Client: The target is a type II toxin-antitoxin system VapC family toxin from Nakamurella aerolata: MVYLIGGAHPNRQRSQIVLDELVLADTPLATDAEVFQEILHRYGAIDRPDAVQPAFATLEGLVDEVFPIGMTEVRAAKNMMVEGRRVGARAALHVASMRTNDVHRIFTFDRGFDRFLDLDRIA

The starting nanobody, numbered sequentially along the chain, is: QVQLVESGGGLVQAGDSLRLACAASGITSSIRVMGWFRQAPGKEREYIARISMFAGGTYYADSVKGRYTISRDNAKNTAYLQMNSLKPEDTANYYCAAGGRGRGKFGNGNAAYWGQGTQVTVSS

Predicted structure:
């Protein structure tokens, strides 16, 4: 299973190649509710609520699982931020959700995830 | 929930070309991959090609590479198989298939959805 974050932009050429490869290999794909909150925040901030439904539809059609974010994940993210220097809140939430759901592979161009030794970053 | 309907089969001569179409209907948002298999009389079903419905990446079996092209029209929820330089050994029943969500369903000669098949006969 491969975890998707931040990659709600299907027009990025490299992202399209990697996602096609995962799809053609029948790789199970997952994400979490924080990615959907990021979509809401982004399009709300630029006054484009009309873009929310297409973005949701693309991501929901792509993934097999959307994991919830609850206080278990939020508390784990808080601990990562307090104990680790320069760990961002959204990254910490995604890592916490991956660990809760025993997912270790992540597709992202963010090399900041390389610091988590229990994760295998695909790019 | 998804229906696949093949068309374009028929009788042709060796060296001819033929284009198969597979139209998907129903809950097509669950389809991630469309592809083609074939089955010759007395033989096992053989994988031919598949296309990602996300960005159009393709994969071909070695037996047809260079002669067959898979393509899609997402607006019509349709996949196409262009078959060139046909040989008598290409004679088979050609099946459209579609892969839904999940692990290993399409790549092992299994698919969530199958069409009824369309016959292609290549005479020498």
């Amino acid at each position: 299973m491969v975890y998707l974050i931040g990659g709600a932009h299907p027009n990025r050429q490299r992202s399209q190649i990697v996602l096609d490869e995962l799809v053609l290999a029948d790789t199970p794909l997952a994400t979490d509710a924080e990615v959907f909150q990021e979509i809401l925040h982004r399009y709300g901030a630029i006054d484009r609520p009309d873009a929310v439904q297409p973005a949701f539809a693309t991501l929901e059609g792509l993934v097999d699982e959307v994991f919830p974010i609850g206080m278990t994940e939020v508390r784990a993210a808080k601990n990562m931020m307090v104990e680790g220097r320069r760990v961002g809140a959204r990254a910490a939430l995604h890592v916490a959700s991956m660990r809760t759901n025993d997912v270790h592979r992540i597709f992202t161009f963010d090399r900041g995830f390389d610091r988590f030794l229990d994760l295998d970053r695909i790019a | 929930q998804v229906q696949l309907v093949e068309s374009g089969g028929g009788l042709v001569q060796a060296g001819d070309s033929l284009r198969l179409a597979c139209a998907a209907s129903g809950i097509t948002s669950s389809i991630r991959v469309m592809g083609w298999f074939r089955q010759a009389p007395g033989k096992e079903r053989e994988y031919i090609a598949r296309i990602s419905m996300f960005a159009g990446g393709t994969y071909y079996a070695d037996s047809v590479k260079g002669r067959y092209t898979i393509s899609r029209d997402n607006a019509k929820n349709t996949a196409y198989l262009q078959m060139n330089s046909l040989k008598p050994e290409d004679t088979a029943n050609y099946y459209c298939a579609a892969g839904g969500r999940g692990r290993g369903k399409f790549g092992n000669g299994n698919a969530a959805y199958w069409g009824q098949g369309t016959q292609v006969t290549v005479s020498s």

Consultant: All the structures and binding changes here are computational predictions, not observations.

Client: The first trial changes the binder's Phe54 to Arg. This CDR2 ring rests against the target's Pro10, Gln16, Leu19 and Leu62. Does the mutation weaken binding?

Consultant: Yes, predicted binding is far weaker, and no reliable complex emerges. A charged side chain probably suits this largely nonpolar patch poorly. The starting design remains the incumbent.

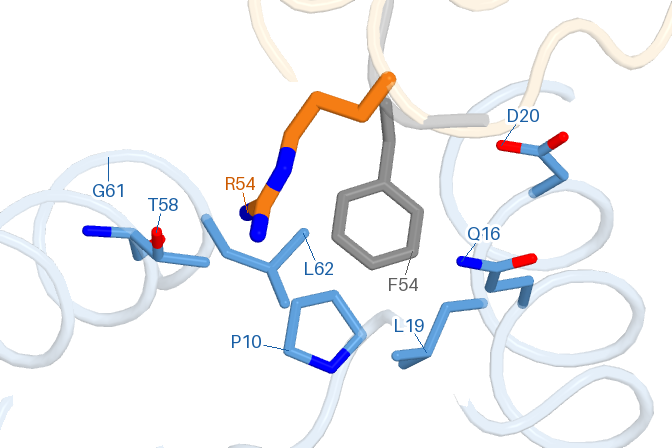
Phe54 to Arg, overlaid on the earlier pose near the target's Pro10, Gln16, Leu19 and Leu62, with the old side chain gray, the new orange and target residues blue. The close-ups each come from a single predicted structure, whose polar contacts are dashed; the text follows the consensus of the predictions, so the two can differ.

Client: Next come Ala55 to Leu, Arg103 to Val, Lys105 to Phe and Phe106 to Tyr. Ala55 meets the target's Gln16, and its backbone hydrogen-bonds to Asp20. In CDR3, Arg103 has no lasting contact, while Lys105 grazes the target's Asp26 and Phe106's backbone bonds to it. Would the complex be more or less stable?

Consultant: Much less stable, by prediction, with no dependable placement. Removing positive charges near an acidic surface may hurt, but no single mutation can be blamed.

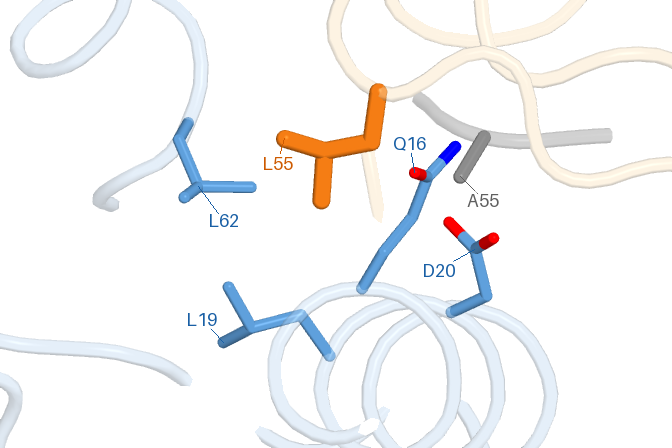
Ala55 to Leu beside the target's Gln16, Leu19, Asp20 and Leu62.

Client: Does Ala55 to Phe alone, at that same spot by the target's Gln16 and Asp20, weaken the interaction?

Consultant: No, the modelled interaction tightens, making this the incumbent. Phe55 keeps the backbone bond and lies against the target's Gln16, Leu19 and Asp20. The binder's Phe54 gives up Gln16 and Leu19 for Val23 and Gly61. The new ring probably covers more of the helix than a methyl group could.

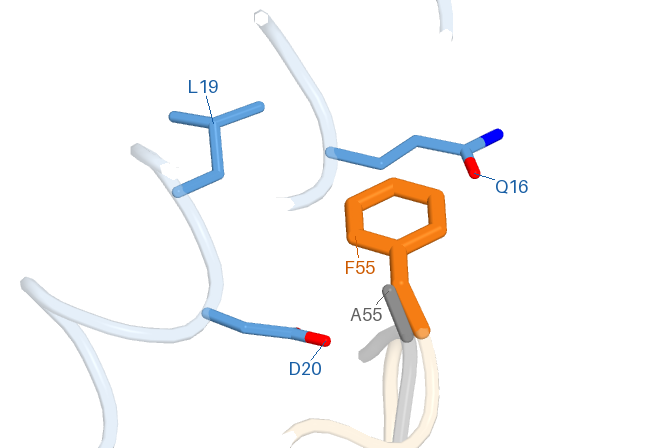
Ala55 to Phe beside the target's Gln16, Leu19 and Asp20.

Client: Now take Ile51 to Val, Phe54 to Tyr, Gly57 to Val and Gly102 to Lys. Ile51 brushes the target's Leu24, Phe54 contacts Val23, Gly61 and Leu62, Gly57's backbone bonds to Asp20, and Gly102 skims Asp64. Does this weaken or strengthen binding?

Consultant: It greatly weakens predicted binding, leaving the pose uncertain. A branched valine at 57 could distort the turn holding the target's Asp20, though the other mutations may matter too.

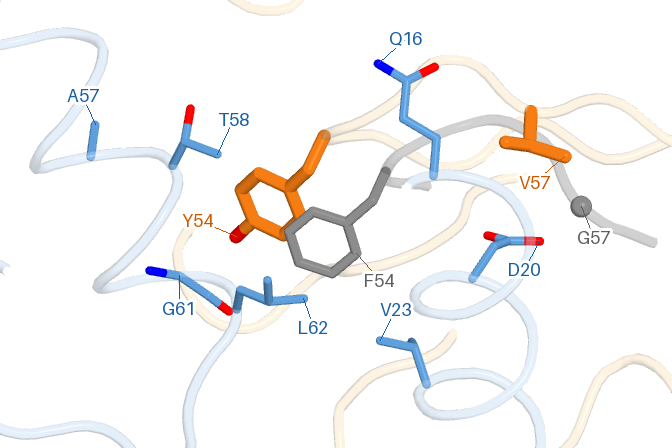
Phe54 to Tyr and Gly57 to Val near the target's Asp20, Val23, Gly61 and Leu62.

Client: Consider Phe54 to Ala with Gly99 to Arg. The ring sits against the target's Val23, Gly61 and Leu62, while Gly99, in CDR3, has no regular partner. How does this variant fare against the incumbent?

Consultant: It fares better in the prediction and takes over. Arg99 forms a salt bridge with the target's Asp26 and a hydrogen bond to Val23's backbone. Ala54 only grazes Asp20, Val23 and Leu62, and the binder's Arg101 loses a bond to Val63's backbone. Arginine's new links plausibly outweigh the losses, though the mutations aren't separated.

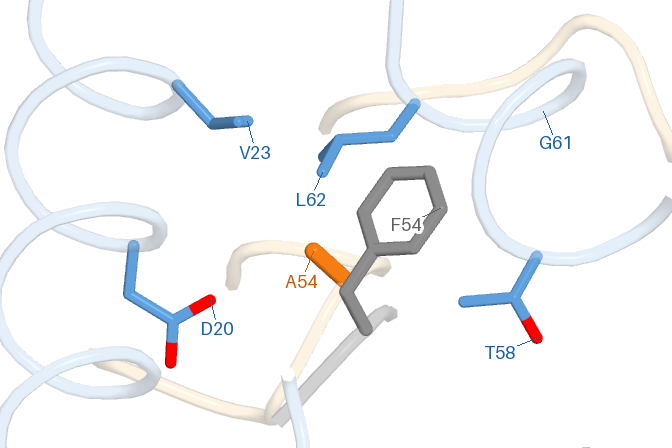
Phe54 to Ala near the target's Asp20, Val23 and Leu62.

Client: What about Phe55 to Ala with Arg99 to Gly? Phe55 covers the target's Gln16, Leu19 and Asp20, and Arg99 holds Val23 and Asp26. Is that predicted to be an improvement?

Consultant: No, a large step backward, with no credible complex. This amounts to the starting design with only Phe54 to Ala, so alanine there seems to need support from Phe55, Arg99 or both.

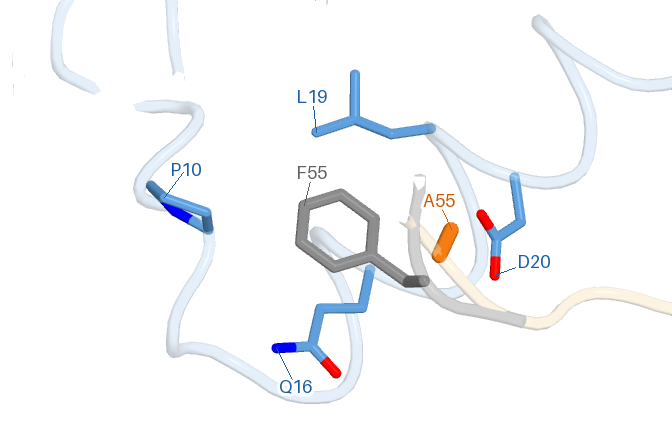
Phe55 to Ala, overlaid on the earlier pose near the target's Pro10, Gln16, Leu19 and Asp20.

Client: The next trial combines Phe55 to Val, Arg101 to Glu, Gly104 to Asp and Phe106 to Tyr. Phe55 lies on the target's helix, Arg101 lightly touches Glu60, Val63 and Asp64, and the other two lack persistent contacts. Does it weaken binding?

Consultant: Yes, sharply, in the prediction, and the binder finds no settled position. Valine covers less surface, and the added carboxylates may repel the target's acidic residues. Either could contribute.

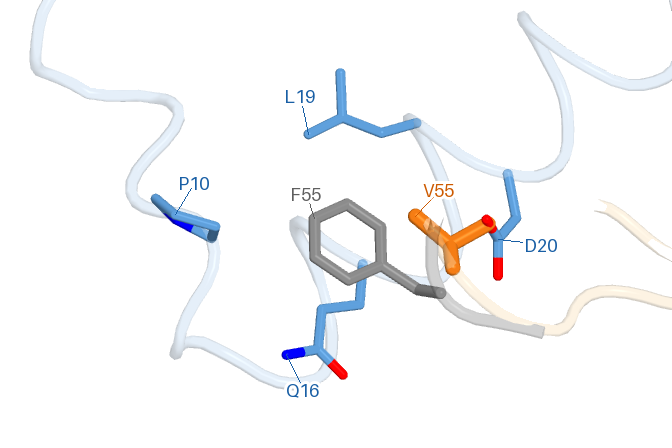
Phe55 to Val, overlaid on the earlier pose near the target's Pro10, Gln16, Leu19 and Asp20.

Client: Suppose Met53 to Ile, Arg101 to Lys, Asn110 to Glu and Ala111 to Leu go in. Only Arg101 reaches the target, faintly, at Glu60, Val63 and Asp64. Would the complex be more or less stable?

Consultant: More stable, as computed, so this becomes the incumbent. Lys101 settles against the target's Asp64, while the other new residues stay off the interface. The binder's Arg32, in CDR1, gains a bond to Glu60's backbone and contact with Gly61, and Lys105 leans on Asp26. The loops may seat better, but credit belongs to the set.

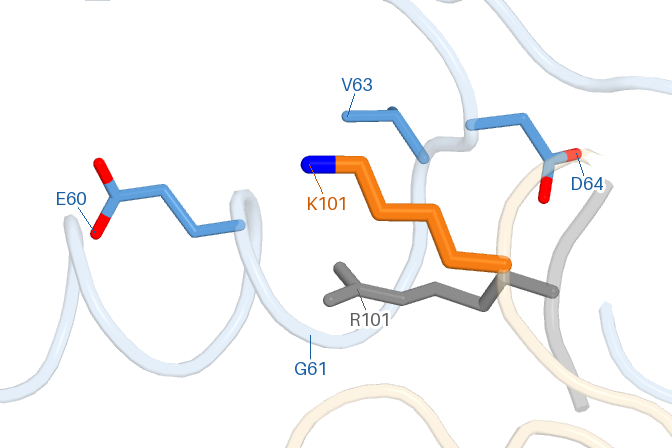
Arg101 to Lys near the target's Glu60, Gly61, Val63 and Asp64.

Client: Neither Arg103 nor Gly107 keeps a contact with the target in this incumbent. Do Arg103 to Gln and Gly107 to Ser weaken the interaction?

Consultant: Yes, the predicted interaction is far weaker. Gln103 makes no contact and Ser107 just brushes the target's Asp26. The binder's Arg32 trades its bond to Glu60's backbone for one to Leu62's, while Lys101 picks up Glu60's. Lost charge or altered loop shape might be responsible.

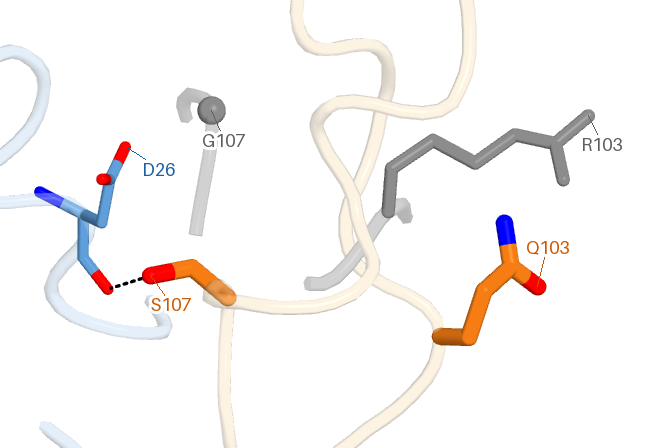
Arg103 to Gln and Gly107 to Ser near the target's Asp26, with the old binder overlaid on the new pose.

Client: And Gly100 to Leu with Gly107 to Ser, both at CDR3 positions without a stable target partner: does that weaken or strengthen binding?

Consultant: It weakens predicted binding. Neither replacement engages the target, and the binder's Arg32 again loses Glu60's backbone. Glycine permits bends that other residues resist, so the loop may need one or both.

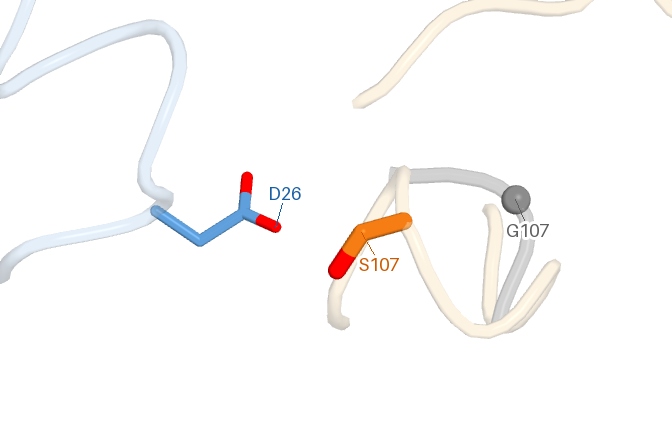
Gly107 to Ser near the target's Asp26, with the old binder overlaid on the new pose.

Client: How does Arg103 to Gln with Glu110 to Asn fare? Neither old residue touches the target consistently.

Consultant: It is predicted to fare worse. The new residues also stay clear, and the bond to the target's Glu60 backbone passes from the binder's Arg32 to Lys101. Net charge is unchanged, and the contacts offer little explanation.

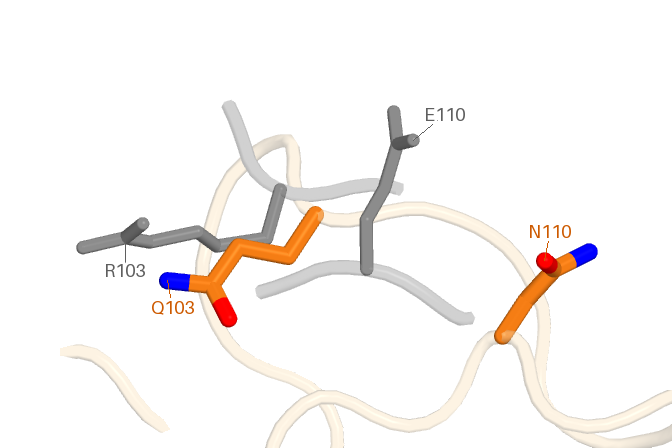
Arg103 to Gln and Glu110 to Asn, with no target residue close enough to draw.

Client: Then Val33 to Ala, Arg50 to Trp, Ala54 to Ser and Gly104 to Leu. Val33 meets the target's Val23, and Arg50 bonds to Leu24's backbone and pairs with Asp26. Ala54 grazes Asp20 and Leu62, and Gly104 grazes Asp26. Is this an improvement?

Consultant: No, a major predicted setback, without a trustworthy pose. Tryptophan cannot replace the salt bridge, and alanine offers the target's Val23 less nonpolar surface. Both are plausible causes, neither isolated.

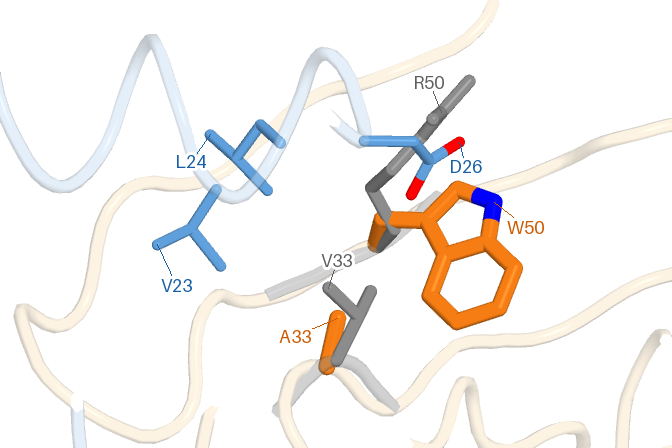
Arg50 to Trp and Val33 to Ala, overlaid on the earlier pose near the target's Val23, Leu24 and Asp26.

Client: Does Arg103 to Gln by itself weaken binding, given that the arginine has no lasting target contact?

Consultant: Yes, the predicted loss is large. Gln103 touches nothing steadily either, but the target's Glu60 backbone again switches from the binder's Arg32 to Lys101, and Lys105 leaves Asp26. Arg103 may act through long-range attraction or loop shape. Attraction would fit the milder loss when the binder's Glu110 was also neutralized.

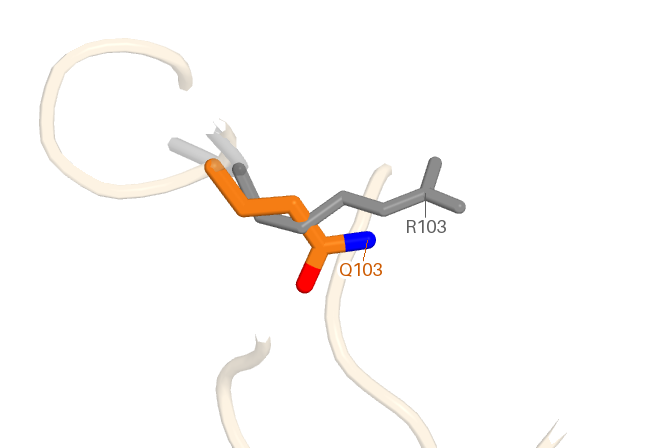
Arg103 to Gln, with no target residue near enough to show.

Client: Phe55 now spans the target's Pro10, Gln16, Leu19 and Asp20, and Lys105 rests on Asp26. With Phe55 to Met and Lys105 to Arg, would the complex be more or less stable?

Consultant: Far less stable in the prediction, with no convincing arrangement. Flexible methionine may be a poor substitute for a flat ring, although Arg105 could share the blame.

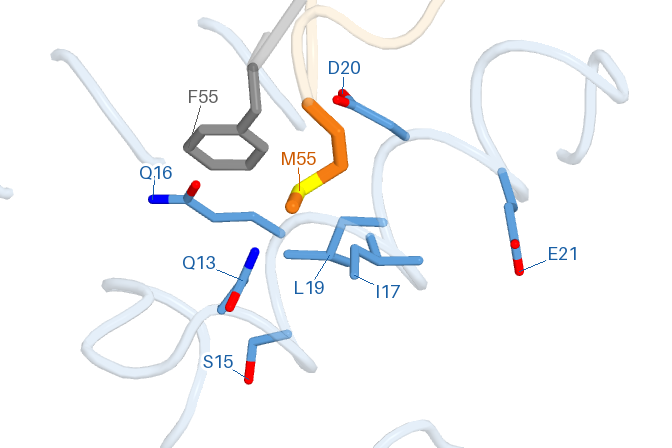
Phe55 to Met, overlaid on the earlier pose near the target's Gln16, Leu19 and Asp20.

Client: Take Ser52 to Thr, Thr58 to Ser, Arg99 to Lys and Gly102 to Ser. Ser52 bonds to the target's Asp20 and touches Val23 and Leu24, and the binder's Thr58 skims Leu24. Arg99 holds Val23 and Asp26, and Gly102's backbone bonds to Asp64. Do these weaken the interaction?

Consultant: Yes, the modelled interaction weakens greatly. Thr52 and Lys99 keep the target's Asp20 and Asp26 respectively, but both lose Val23. Ser58 and Ser102 drop their contacts. The binder's Arg32 leaves Glu60, Gly61 and Val63 for Leu62, while Lys101 takes up Glu60 and Gly61. Even conservative swaps seem able, together, to unsettle these backbone bonds.

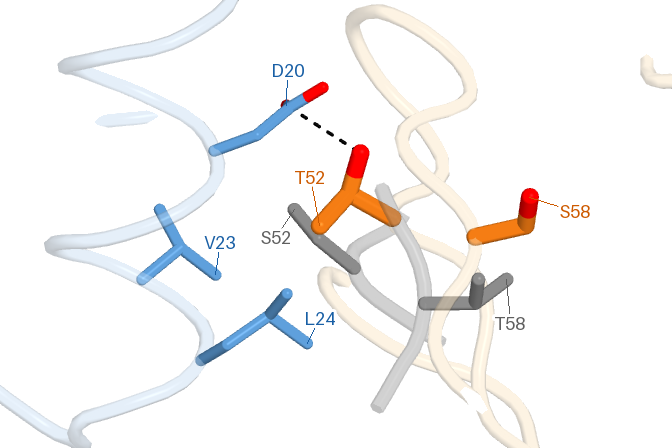
Ser52 to Thr and Thr58 to Ser near the target's Asp20, Val23 and Leu24.

Client: Which design is best overall?

Consultant: The incumbent from the eighth trial, with a confidently modelled interface and far better predicted binding than the start. It carries Met53 to Ile, Phe54 to Ala, Ala55 to Phe, Gly99 to Arg, Arg101 to Lys, Asn110 to Glu and Ala111 to Leu.

Its sequence is: QVQLVESGGGLVQAGDSLRLACAASGITSSIRVMGWFRQAPGKEREYIARISIAFGGTYYADSVKGRYTISRDNAKNTAYLQMNSLKPEDTANYYCAARGKGRGKFGNGELAYWGQGTQVTVSS

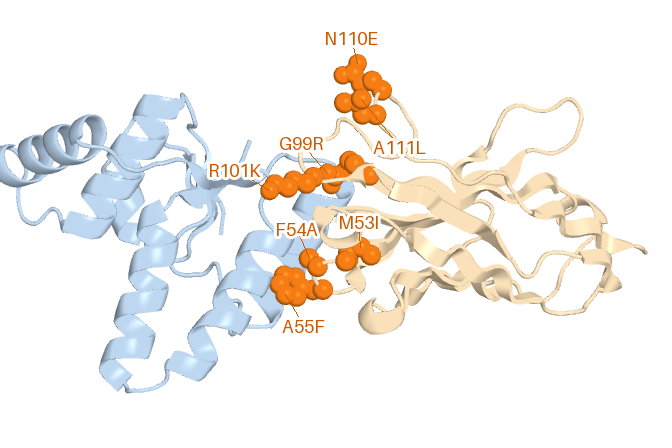
The final complex, with the target pale blue, the binder pale orange and side chains differing from the start as orange spheres.

Client: What does this target want from a binder?

Consultant: The predictions favor Phe55's aromatic ring over the target's Pro10, Gln16 and Leu19, with Ser52 and the backbone of binder residues 55 to 57 hydrogen-bonding to Asp20. Nonpolar Val33 suits the target's Val23, and position 54 can be small when Phe55 and Arg99 are present.

They also favor positive side chains around the acidic loops. Arg50 and Arg99 pair with the target's Asp26 while bonding to the backbones of Leu24 and Val23. Lys105 sits by Asp26, Lys101 sits by Asp64, and Arg32 grips the backbone of Glu60, Gly61 and Val63. Arg103 is worth keeping despite its lack of direct contact.

The clearest things to avoid are arginine at 54 and glutamine at 103. Judging only from combined mutations, the predictions also discourage giving up the ring at 55, putting acids at 101 and 104, and replacing the glycines in CDR2 and CDR3 that remain in the final design.